Scientist: We start with a 65-residue minibinder against a Bacillota phosphoenolpyruvate--glycerone phosphotransferase, possibly just one domain of it.

The target: MEEFKIGDIKKIFESIRDTILKNKDYLTELDSRMGDGDLGLTMSNGFATIVDEIEKISEDDIGILLMKSGMIMANAVPSTMGTLVATAIIKAGKTVKGKQQIGLKDTIDMGSAAIDGIMQRGKAKRGEKTILDSLYPALEALQDVYKSKGTFSEAWEKAYEGAAKGVLETKKMKSVHGRAGWYAEKTVGYQDPGAMAGAFIIEGIRNYICGMST

The starting design: MRFNFRASDPETNSALQDIIAEVLKESDGESPAESIDRFERRARERGLSEEAIDEHREMLRLILD

Modelled complex:
Amino acid sequence: MEEFKIGDIKKIFESIRDTILKNKDYLTELDSRMGDGDLGLTMSNGFATIVDEIEKISEDDIGILLMKSGMIMANAVPSTMGTLVATAIIKAGKTVKGKQQIGLKDTIDMGSAAIDGIMQRGKAKRGEKTILDSLYPALEALQDVYKSKGTFSEAWEKAYEGAAKGVLETKKMKSVHGRAGWYAEKTVGYQDPGAMAGAFIIEGIRNYICGMST
Amino acid sequence: MRFNFRASDPETNSALQDIIAEVLKESDGESPAESIDRFERRARERGLSEEAIDEHREMLRLILD
Repeated sequence: MEEFKIGDIKKIFESIRDTILKNKDYLTELDSRMGDGDLGLTMSNGFATIVDEIEKISEDDIGILLMKSGMIMANAVPSTMGTLVATAIIKAGKTVKGKQQIGLKDTIDMGSAAIDGIMQRGKAKRGEKTILDSLYPALEALQDVYKSKGTFSEAWEKAYEGAAKGVLETKKMKSVHGRAGWYAEKTVGYQDPGAMAGAFIIEGIRNYICGMST
Repeated sequence: MRFNFRASDPETNSALQDIIAEVLKESDGESPAESIDRFERRARERGLSEEAIDEHREMLRLILD
């Protein structure tokens, strides 16, 4: 597989939903230590709602489908993380508006736009113990494989490895934002729940592209 | 920084999202202000509330930015 079509986008959202649902309790456990304790529920609900609603949509424009998916997320999950994930999906969709198929270079442009959107909306930077700390290493891995003229499967396997490593690196970081920012020093030693959610999103994409069962 | 959709029921949200999608499909050569104006006109023509329109305008601005 070297290009995505509309049907692939719908199946990617299904894979993300399944990955998040499988790990819902783990996300809730992490979020209970440093946040509101609802991250597993809200992300599961958000992606399930996207899957259910886009199944009914007849659309050939990948960008339009993604921007609608982000609007659905923002409506379903009006939390801080729901807003950031919705922004990421919307900004990714904007980069591919008008396309009926997208390749690896497009997924790099989408990832870059998604990260920029999160930084602007969340007023956050890499290294501040957030979802950015898994998404940035994933983007860098996609870029590296693309420069080496690697395959779609190789790129997304490396993106998952980068995201997973990024989550581990958040254990050394102090939280800056949200409720966890109040506990800053006490967050050292624990993985960031937002970064973990980002890594599960990347895992869901990798699982579809690489033909893995969830 | 959160989106707030207090004024909208599911049918209203879906209608506004569909109008946004229509506007975006037709937006080649438009400024963001022109696209926002078309969104507002179409939403008002369908009788959608000003509060729901205001909430979804922020989302359309995000898309256009």

How does the binder sit?

Colleague: Everything said here about binding, structures and outcomes alike, is computed rather than measured. The binder's opening loop lays Phe3 and Phe5 around target Ala74. Its first helix runs along target Ile64, Met67, Lys68 and Met71. Its third helix covers target Thr87 and Ile90, and the end of its backbone hydrogen-bonds to target Lys91 and Lys94. This design is the current lead until a variant surpasses it, and only then are changes carried forward.

Scientist: What does p.Ser27Gln/p.Glu58Asp do?

Colleague: Binder Ser27, in a loop, hydrogen-bonds to target Lys97, while Glu58 in the third helix grazes target Arg121. The variant is level by the score, so neither change stays. Gln27 keeps the bond and Asp58 has no lasting contact, suggesting some tolerance at these edges.

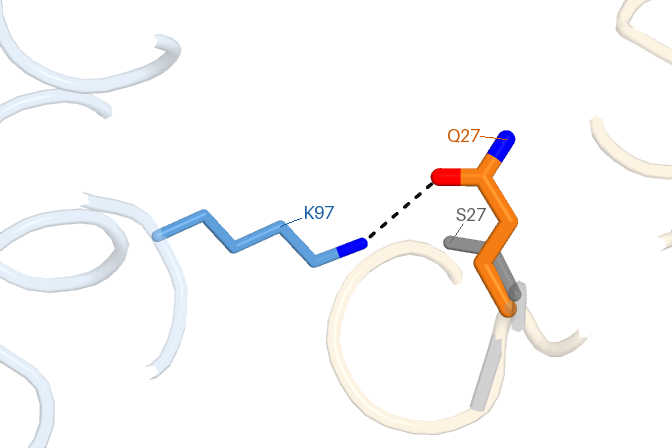
The change p.Ser27Gln beside target Lys97, with the old side chain gray, the new one orange and target residues blue. In every panel, a dashed line is a polar contact in that particular model; the text counts only contacts that most of the models share.

Scientist: And p.Phe5Ile/p.Gln17Asp?

Colleague: Binder Phe5 rests against target Ala74 and Asn75, and first-helix Gln17 against target Met71. By the score, this is far inferior. No reliable placement emerges, so contacts cannot explain it. A branched isoleucine might fit poorly, or aspartate might put charge against the greasy methionine.

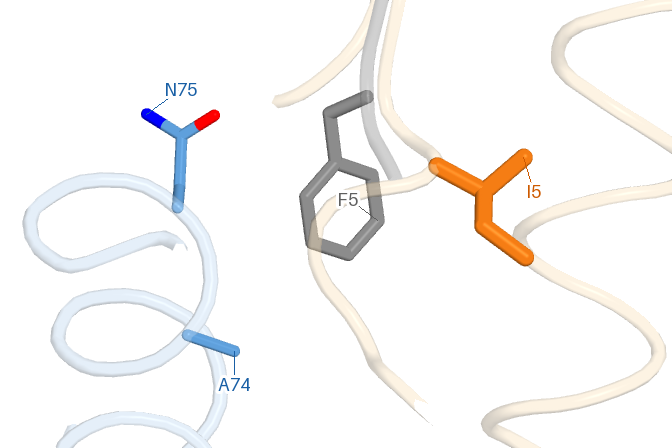
The change p.Phe5Ile beside target Ala74 and Asn75.

Scientist: What about p.Asp28Gln/p.Ile63Leu?

Colleague: The binder's loop residue Asp28 brushes target Lys97. Its third-helix Ile63 meets target Ile90 and bonds through its backbone to target Lys94. The pair is far inferior by the score. Gln28 makes no stable contact, and Leu63 reaches target Met67 and Met71 but loses the backbone bond. Target Lys68 also loses its salt bridge with binder Asp18 and has binder Lys25 nearby, so poorer electrostatics may outweigh the added packing.

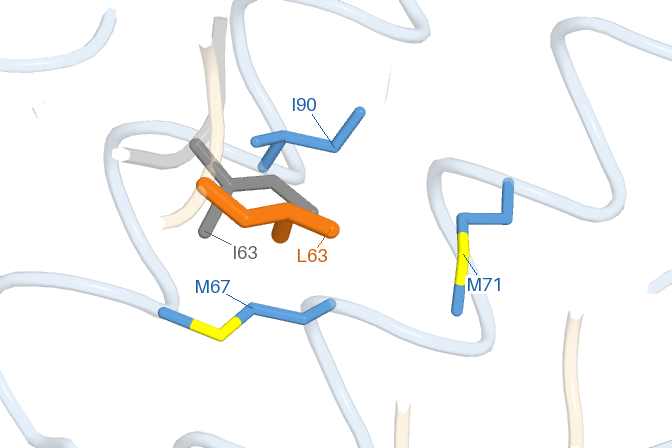
The change p.Ile63Leu among target Met67, Met71 and Ile90.

Scientist: How does p.Phe5Leu/p.Lys25Ala fare?

Colleague: Binder Phe5 covers target Ala74 and Asn75, while first-helix Lys25 forms a salt bridge with target Glu59 and leans on target Ile64. The result is far inferior by the score, with no dependable pose. Alanine cannot make that bridge, a plausible cause, though the two changes are not separated.

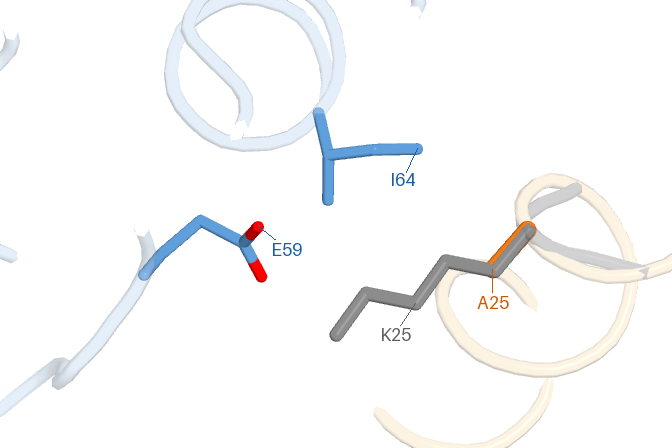
The change p.Lys25Ala near target Glu59 and Ile64, overlaid on the earlier design's pose.

Scientist: And p.Arg2Ile/p.Lys25Thr?

Colleague: Arg2, in the binder's opening loop, touches target Ser79 and hydrogen-bonds to target Thr80; binder Lys25 pairs with target Glu59. This is also far inferior by the score. Ile2 lies along target Pro78, Ser79 and Thr80 without the hydrogen bond, and Thr25 hardly reaches the target. Losing the charge pair may be the cost.

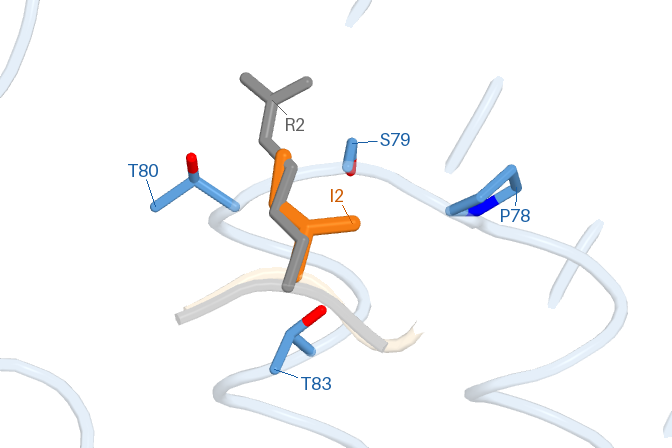
The change p.Arg2Ile beside target Pro78, Ser79, Thr80 and Thr83.

Scientist: What happens with p.Ala21Glu/p.Glu58Asn?

Colleague: Ala21, in the binder's first helix, sits against target Lys68, and binder Glu58 skims target Arg121. The variant is far inferior by the score and cannot be placed with confidence. Glutamate might seem a natural partner for the lysine, but nearby target Ile64 and Met71 may make the site too nonpolar.

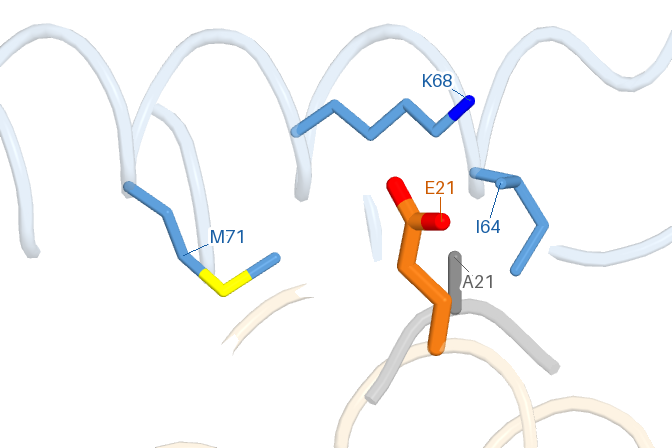
The change p.Ala21Glu among target Ile64, Lys68 and Met71.

Scientist: What about p.Leu24Val/p.Met59Leu?

Colleague: First-helix Leu24 contacts target Met67, and its backbone bonds to target Lys97. Third-helix Met59 lies on target Met71. This variant is superior by the score and becomes the current lead. Val24 keeps those contacts and adds packing against target Ile64 and Lys97, Leu59 stays on the methionine, and binder Gln17 gains a hydrogen bond to target Asn75. The more compact hydrophobic side chains may seat the helices better, though neither earns the credit alone.

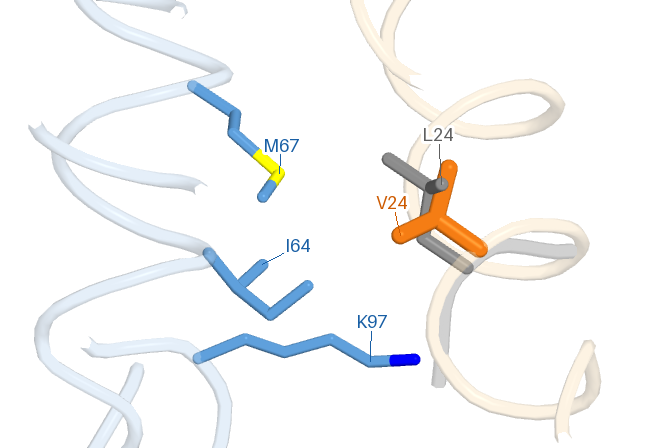
The change p.Leu24Val among target Ile64, Met67 and Lys97.

Scientist: On that background, what does p.Lys25Trp/p.Leu64Tyr do?

Colleague: Binder Lys25 engages target Glu59 and Ile64, while Leu64, ending the third helix, offers its backbone to target Lys94. By the score, the variant is far inferior. Its placement is uncertain, but tryptophan is bulky and uncharged, so it probably cannot stand in for lysine.

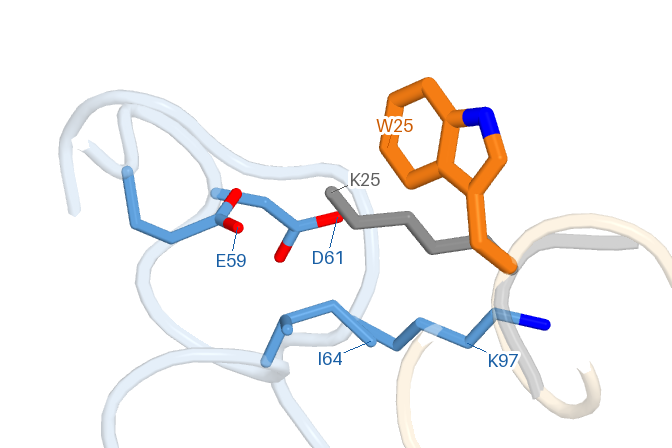
The change p.Lys25Trp near target Glu59, Asp61, Ile64 and Lys97, overlaid on the earlier design's pose.

Scientist: And p.Met1Gln/p.Arg2Pro?

Colleague: Binder Met1 touches target Thr80 and Arg121, with a backbone bond to the latter. Binder Arg2 meets target Ser79 and bonds to target Thr80. The score is about unchanged, and the current lead stays. Gln1 retains the backbone bond and Pro2 the serine contact. The lost packing and hydrogen bond therefore appear dispensable here.

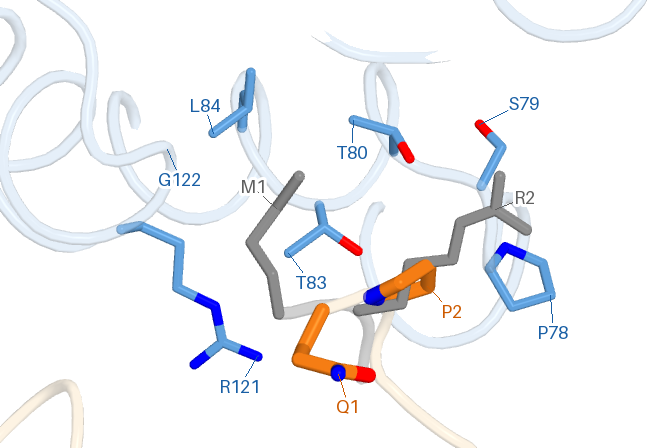
The changes p.Met1Gln/p.Arg2Pro near target Ser79, Thr80 and Arg121.

Scientist: How does p.Leu62Tyr/p.Ile63Val compare?

Colleague: Third-helix Leu62 nestles among target Thr87, Ile90 and Lys91. Binder Ile63 touches target Met67 and Ile90 and bonds to target Lys94. The pair is far inferior by the score. Tyr62 loses target Ile90, while Val63 keeps only that contact. A large polar ring beside a shortened side chain probably matches this patch poorly.

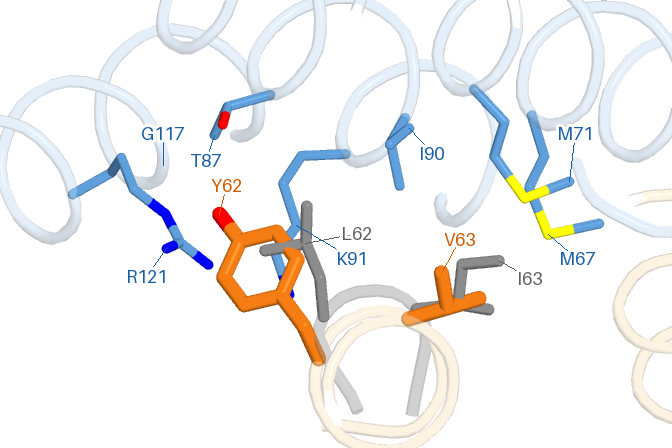
The changes p.Leu62Tyr/p.Ile63Val near target Met67, Thr87, Ile90 and Lys91.

Scientist: What about p.Phe5Tyr/p.Lys25Gln?

Colleague: Binder Phe5 lies over target Ala74 and Asn75, and binder Lys25 spans target Glu59 and Ile64. This one is inferior by the score. Tyr5 keeps only the alanine contact, and Gln25 keeps the isoleucine but forfeits the salt bridge. Binder Arg2 and Ser27 lose their hydrogen bonds too. Both the added hydroxyl and the missing charge could contribute.

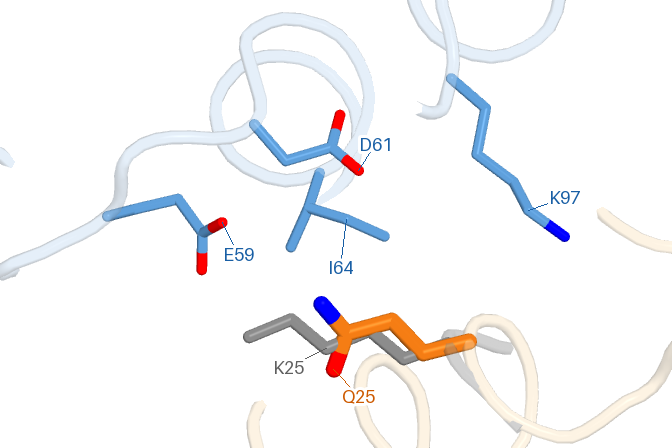
The change p.Lys25Gln near target Glu59, Asp61, Ile64 and Lys97.

Scientist: And p.Phe3Tyr/p.Leu64Asp?

Colleague: Binder Phe3 fits among target Ala74, Thr83 and Arg121, with a backbone bond to the threonine. Binder Leu64 bonds through its backbone to target Lys94. The variant comes out far inferior by the score. Tyr3 preserves its contacts, whereas Asp64 loses the bond. Aspartate may unsettle the helix end, or the hydroxyl may be costly to bury; the contacts alone hardly explain so large a drop.

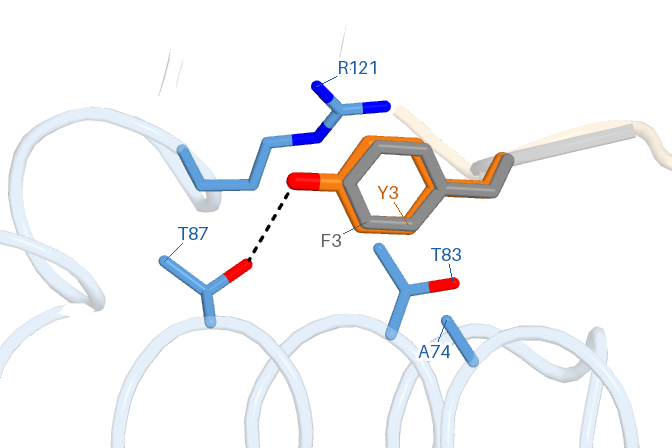
The change p.Phe3Tyr among target Ala74, Thr83, Thr87 and Arg121.

Scientist: What comes of p.Arg2Leu/p.Phe3Ile?

Colleague: Binder Arg2 contacts target Ser79 and Thr80, and binder Phe3 sits between target Ala74, Thr83 and Arg121. By the score, this is far inferior. Leu2 holds only the serine, Ile3 makes just glancing contact, and binder Met1 loses its backbone bond to target Arg121. Since proline was tolerated at position 2, removing the ring is the likelier cause.

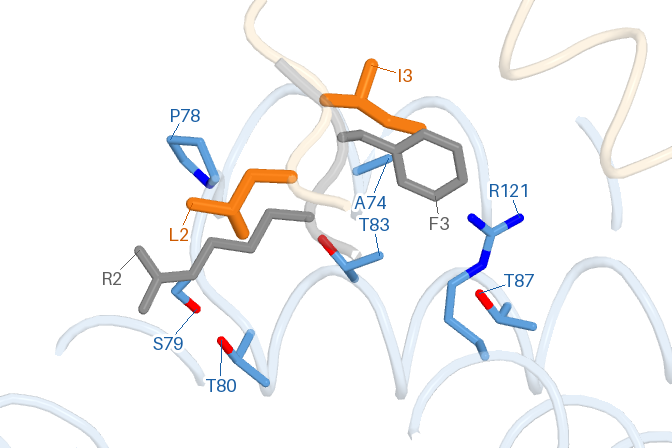
The changes p.Arg2Leu/p.Phe3Ile near target Ala74, Ser79, Thr83 and Arg121.

Scientist: How about p.Phe5Leu/p.Asp65Gln?

Colleague: Binder Phe5 rests on target Ala74 and Asn75, and the terminal Asp65 bonds through its backbone to target Lys94. The variant is comparable by the score and is not kept. Both replacements preserve those contacts, although hydrogen bonds shift elsewhere. Leucine seems adequate at position 5, which points toward p.Lys25Ala as the trouble in their earlier pairing.

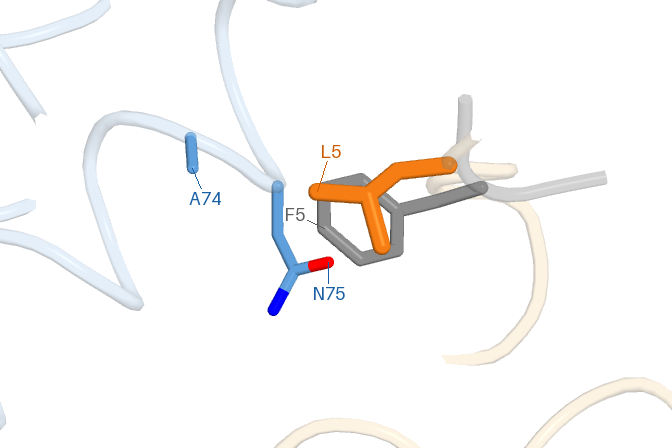
The change p.Phe5Leu beside target Ala74 and Asn75.

Scientist: And p.Phe5Tyr/p.His56Gln?

Colleague: Binder Phe5 has those same partners, and third-helix His56 just brushes target Asn75. The result is inferior by the score. Tyr5 keeps its packing and Gln56 hydrogen-bonds to the asparagine, but binder Asn13 and Gln17 lose hold of it. The new bond may simply displace others. Tyrosine is also suspect, as both variants carrying it at position 5 fall behind.

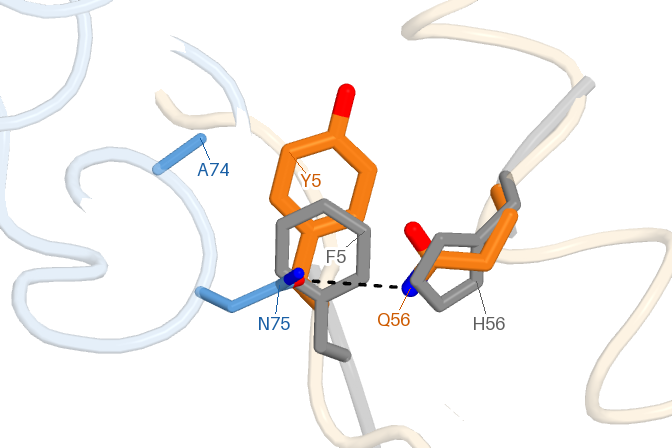
The changes p.Phe5Tyr/p.His56Gln beside target Ala74 and Asn75.

Scientist: What does p.His56Leu/p.Leu62Asp do?

Colleague: Binder His56 scarcely meets target Asn75, whereas binder Leu62 presses against target Thr87, Ile90 and Lys91. It is far inferior by the score, and no trustworthy pose results. Putting a short, charged side chain on a largely nonpolar surface is a likely reason.

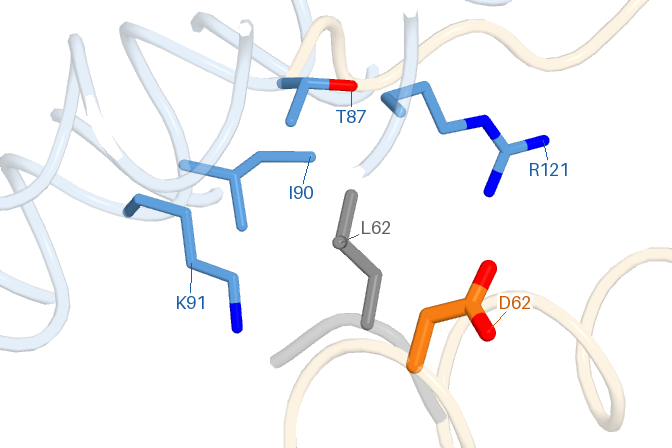
The change p.Leu62Asp near target Thr87, Ile90 and Lys91, overlaid on the earlier design's pose.

Scientist: What about p.Leu62Ser/p.Asp65Glu?

Colleague: Binder Leu62 covers that same patch, with a backbone bond to target Lys91, and binder Asp65 has one to target Lys94. This pair is far inferior by the score. Both bonds survive, but Ser62 provides none of leucine's packing, and binder Asp18 loses its bridge to target Lys68. Backbone bonding apparently cannot make up for the missing hydrophobic bulk.

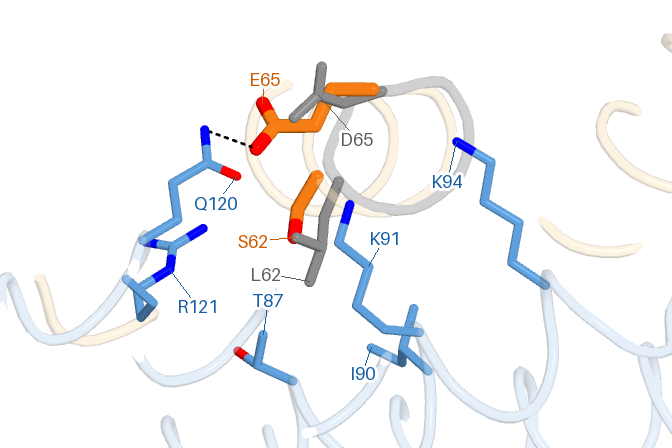
The changes p.Leu62Ser/p.Asp65Glu near target Thr87, Ile90, Lys91 and Lys94.

Scientist: And p.Ala21Leu/p.Lys25Arg?

Colleague: Binder Ala21 touches target Lys68, and binder Lys25 engages target Glu59 and Ile64. By the score, the variant is superior, and it becomes the current lead. Leu21 reaches across target Ile64, Lys68 and Met71, while Arg25 preserves the salt bridge and packing. Binder Gln17 gains a hydrogen bond to target Lys68, though binder Val24 loses target Ile64 and binder Ser27 its bond to target Lys97. Leucine plausibly fills nonpolar space that alanine left open, but arginine may contribute too.

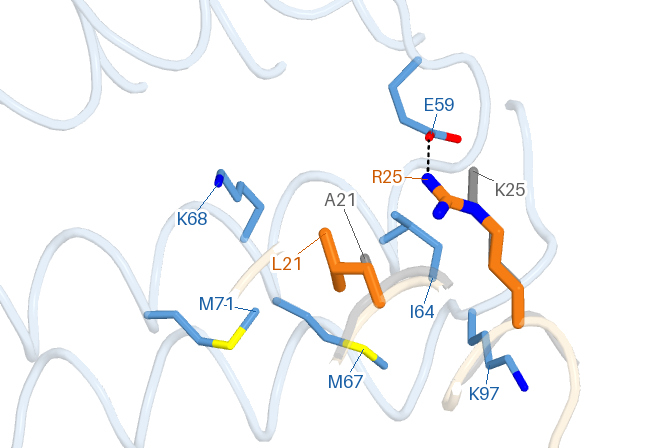
The changes p.Ala21Leu/p.Lys25Arg near target Glu59, Ile64, Lys68 and Met71.

Scientist: Which design is best overall?

Colleague: That one, carrying p.Ala21Leu/p.Leu24Val/p.Lys25Arg/p.Met59Leu. It is far superior to the start by the score, and its interface is predicted with confidence.

Its sequence: MRFNFRASDPETNSALQDIILEVVRESDGESPAESIDRFERRARERGLSEEAIDEHRELLRLILD

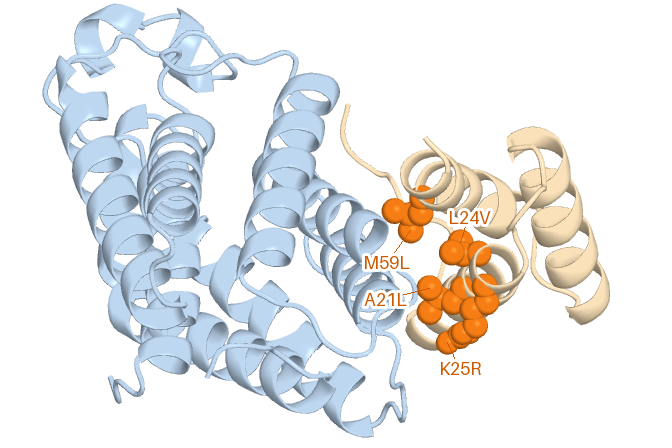
The whole final complex, with the target pale blue, the binder pale orange and side chains that differ from the start as orange spheres.

Scientist: So what does this target want from a binder?

Colleague: The changes came in pairs, so each preference is an inference. The predictions favor aliphatic side chains at binder positions 21, 24 and 59, over target Ile64, Met67 and Met71, with a long positive residue at 25 reaching target Glu59. They favor keeping binder Phe3 against target Thr83 and Arg121, and binder Leu62 and Ile63 on the patch around target Ile90, with the terminal backbone bonded to target Lys91 and Lys94. Binder Gln17 and Asp18 supply polar partners for target Asn75 and Lys68.

Binder position 5 appears to accept phenylalanine or leucine, and positions 1, 2, 27, 58 and 65 allow some variation. The predictions argue against a neutral residue at 25, acids at 21, 62 or 64, tyrosine at 3, 5 or 62, and smaller side chains at 3 or 62. Even conservative replacements for binder Ile63 appear best avoided.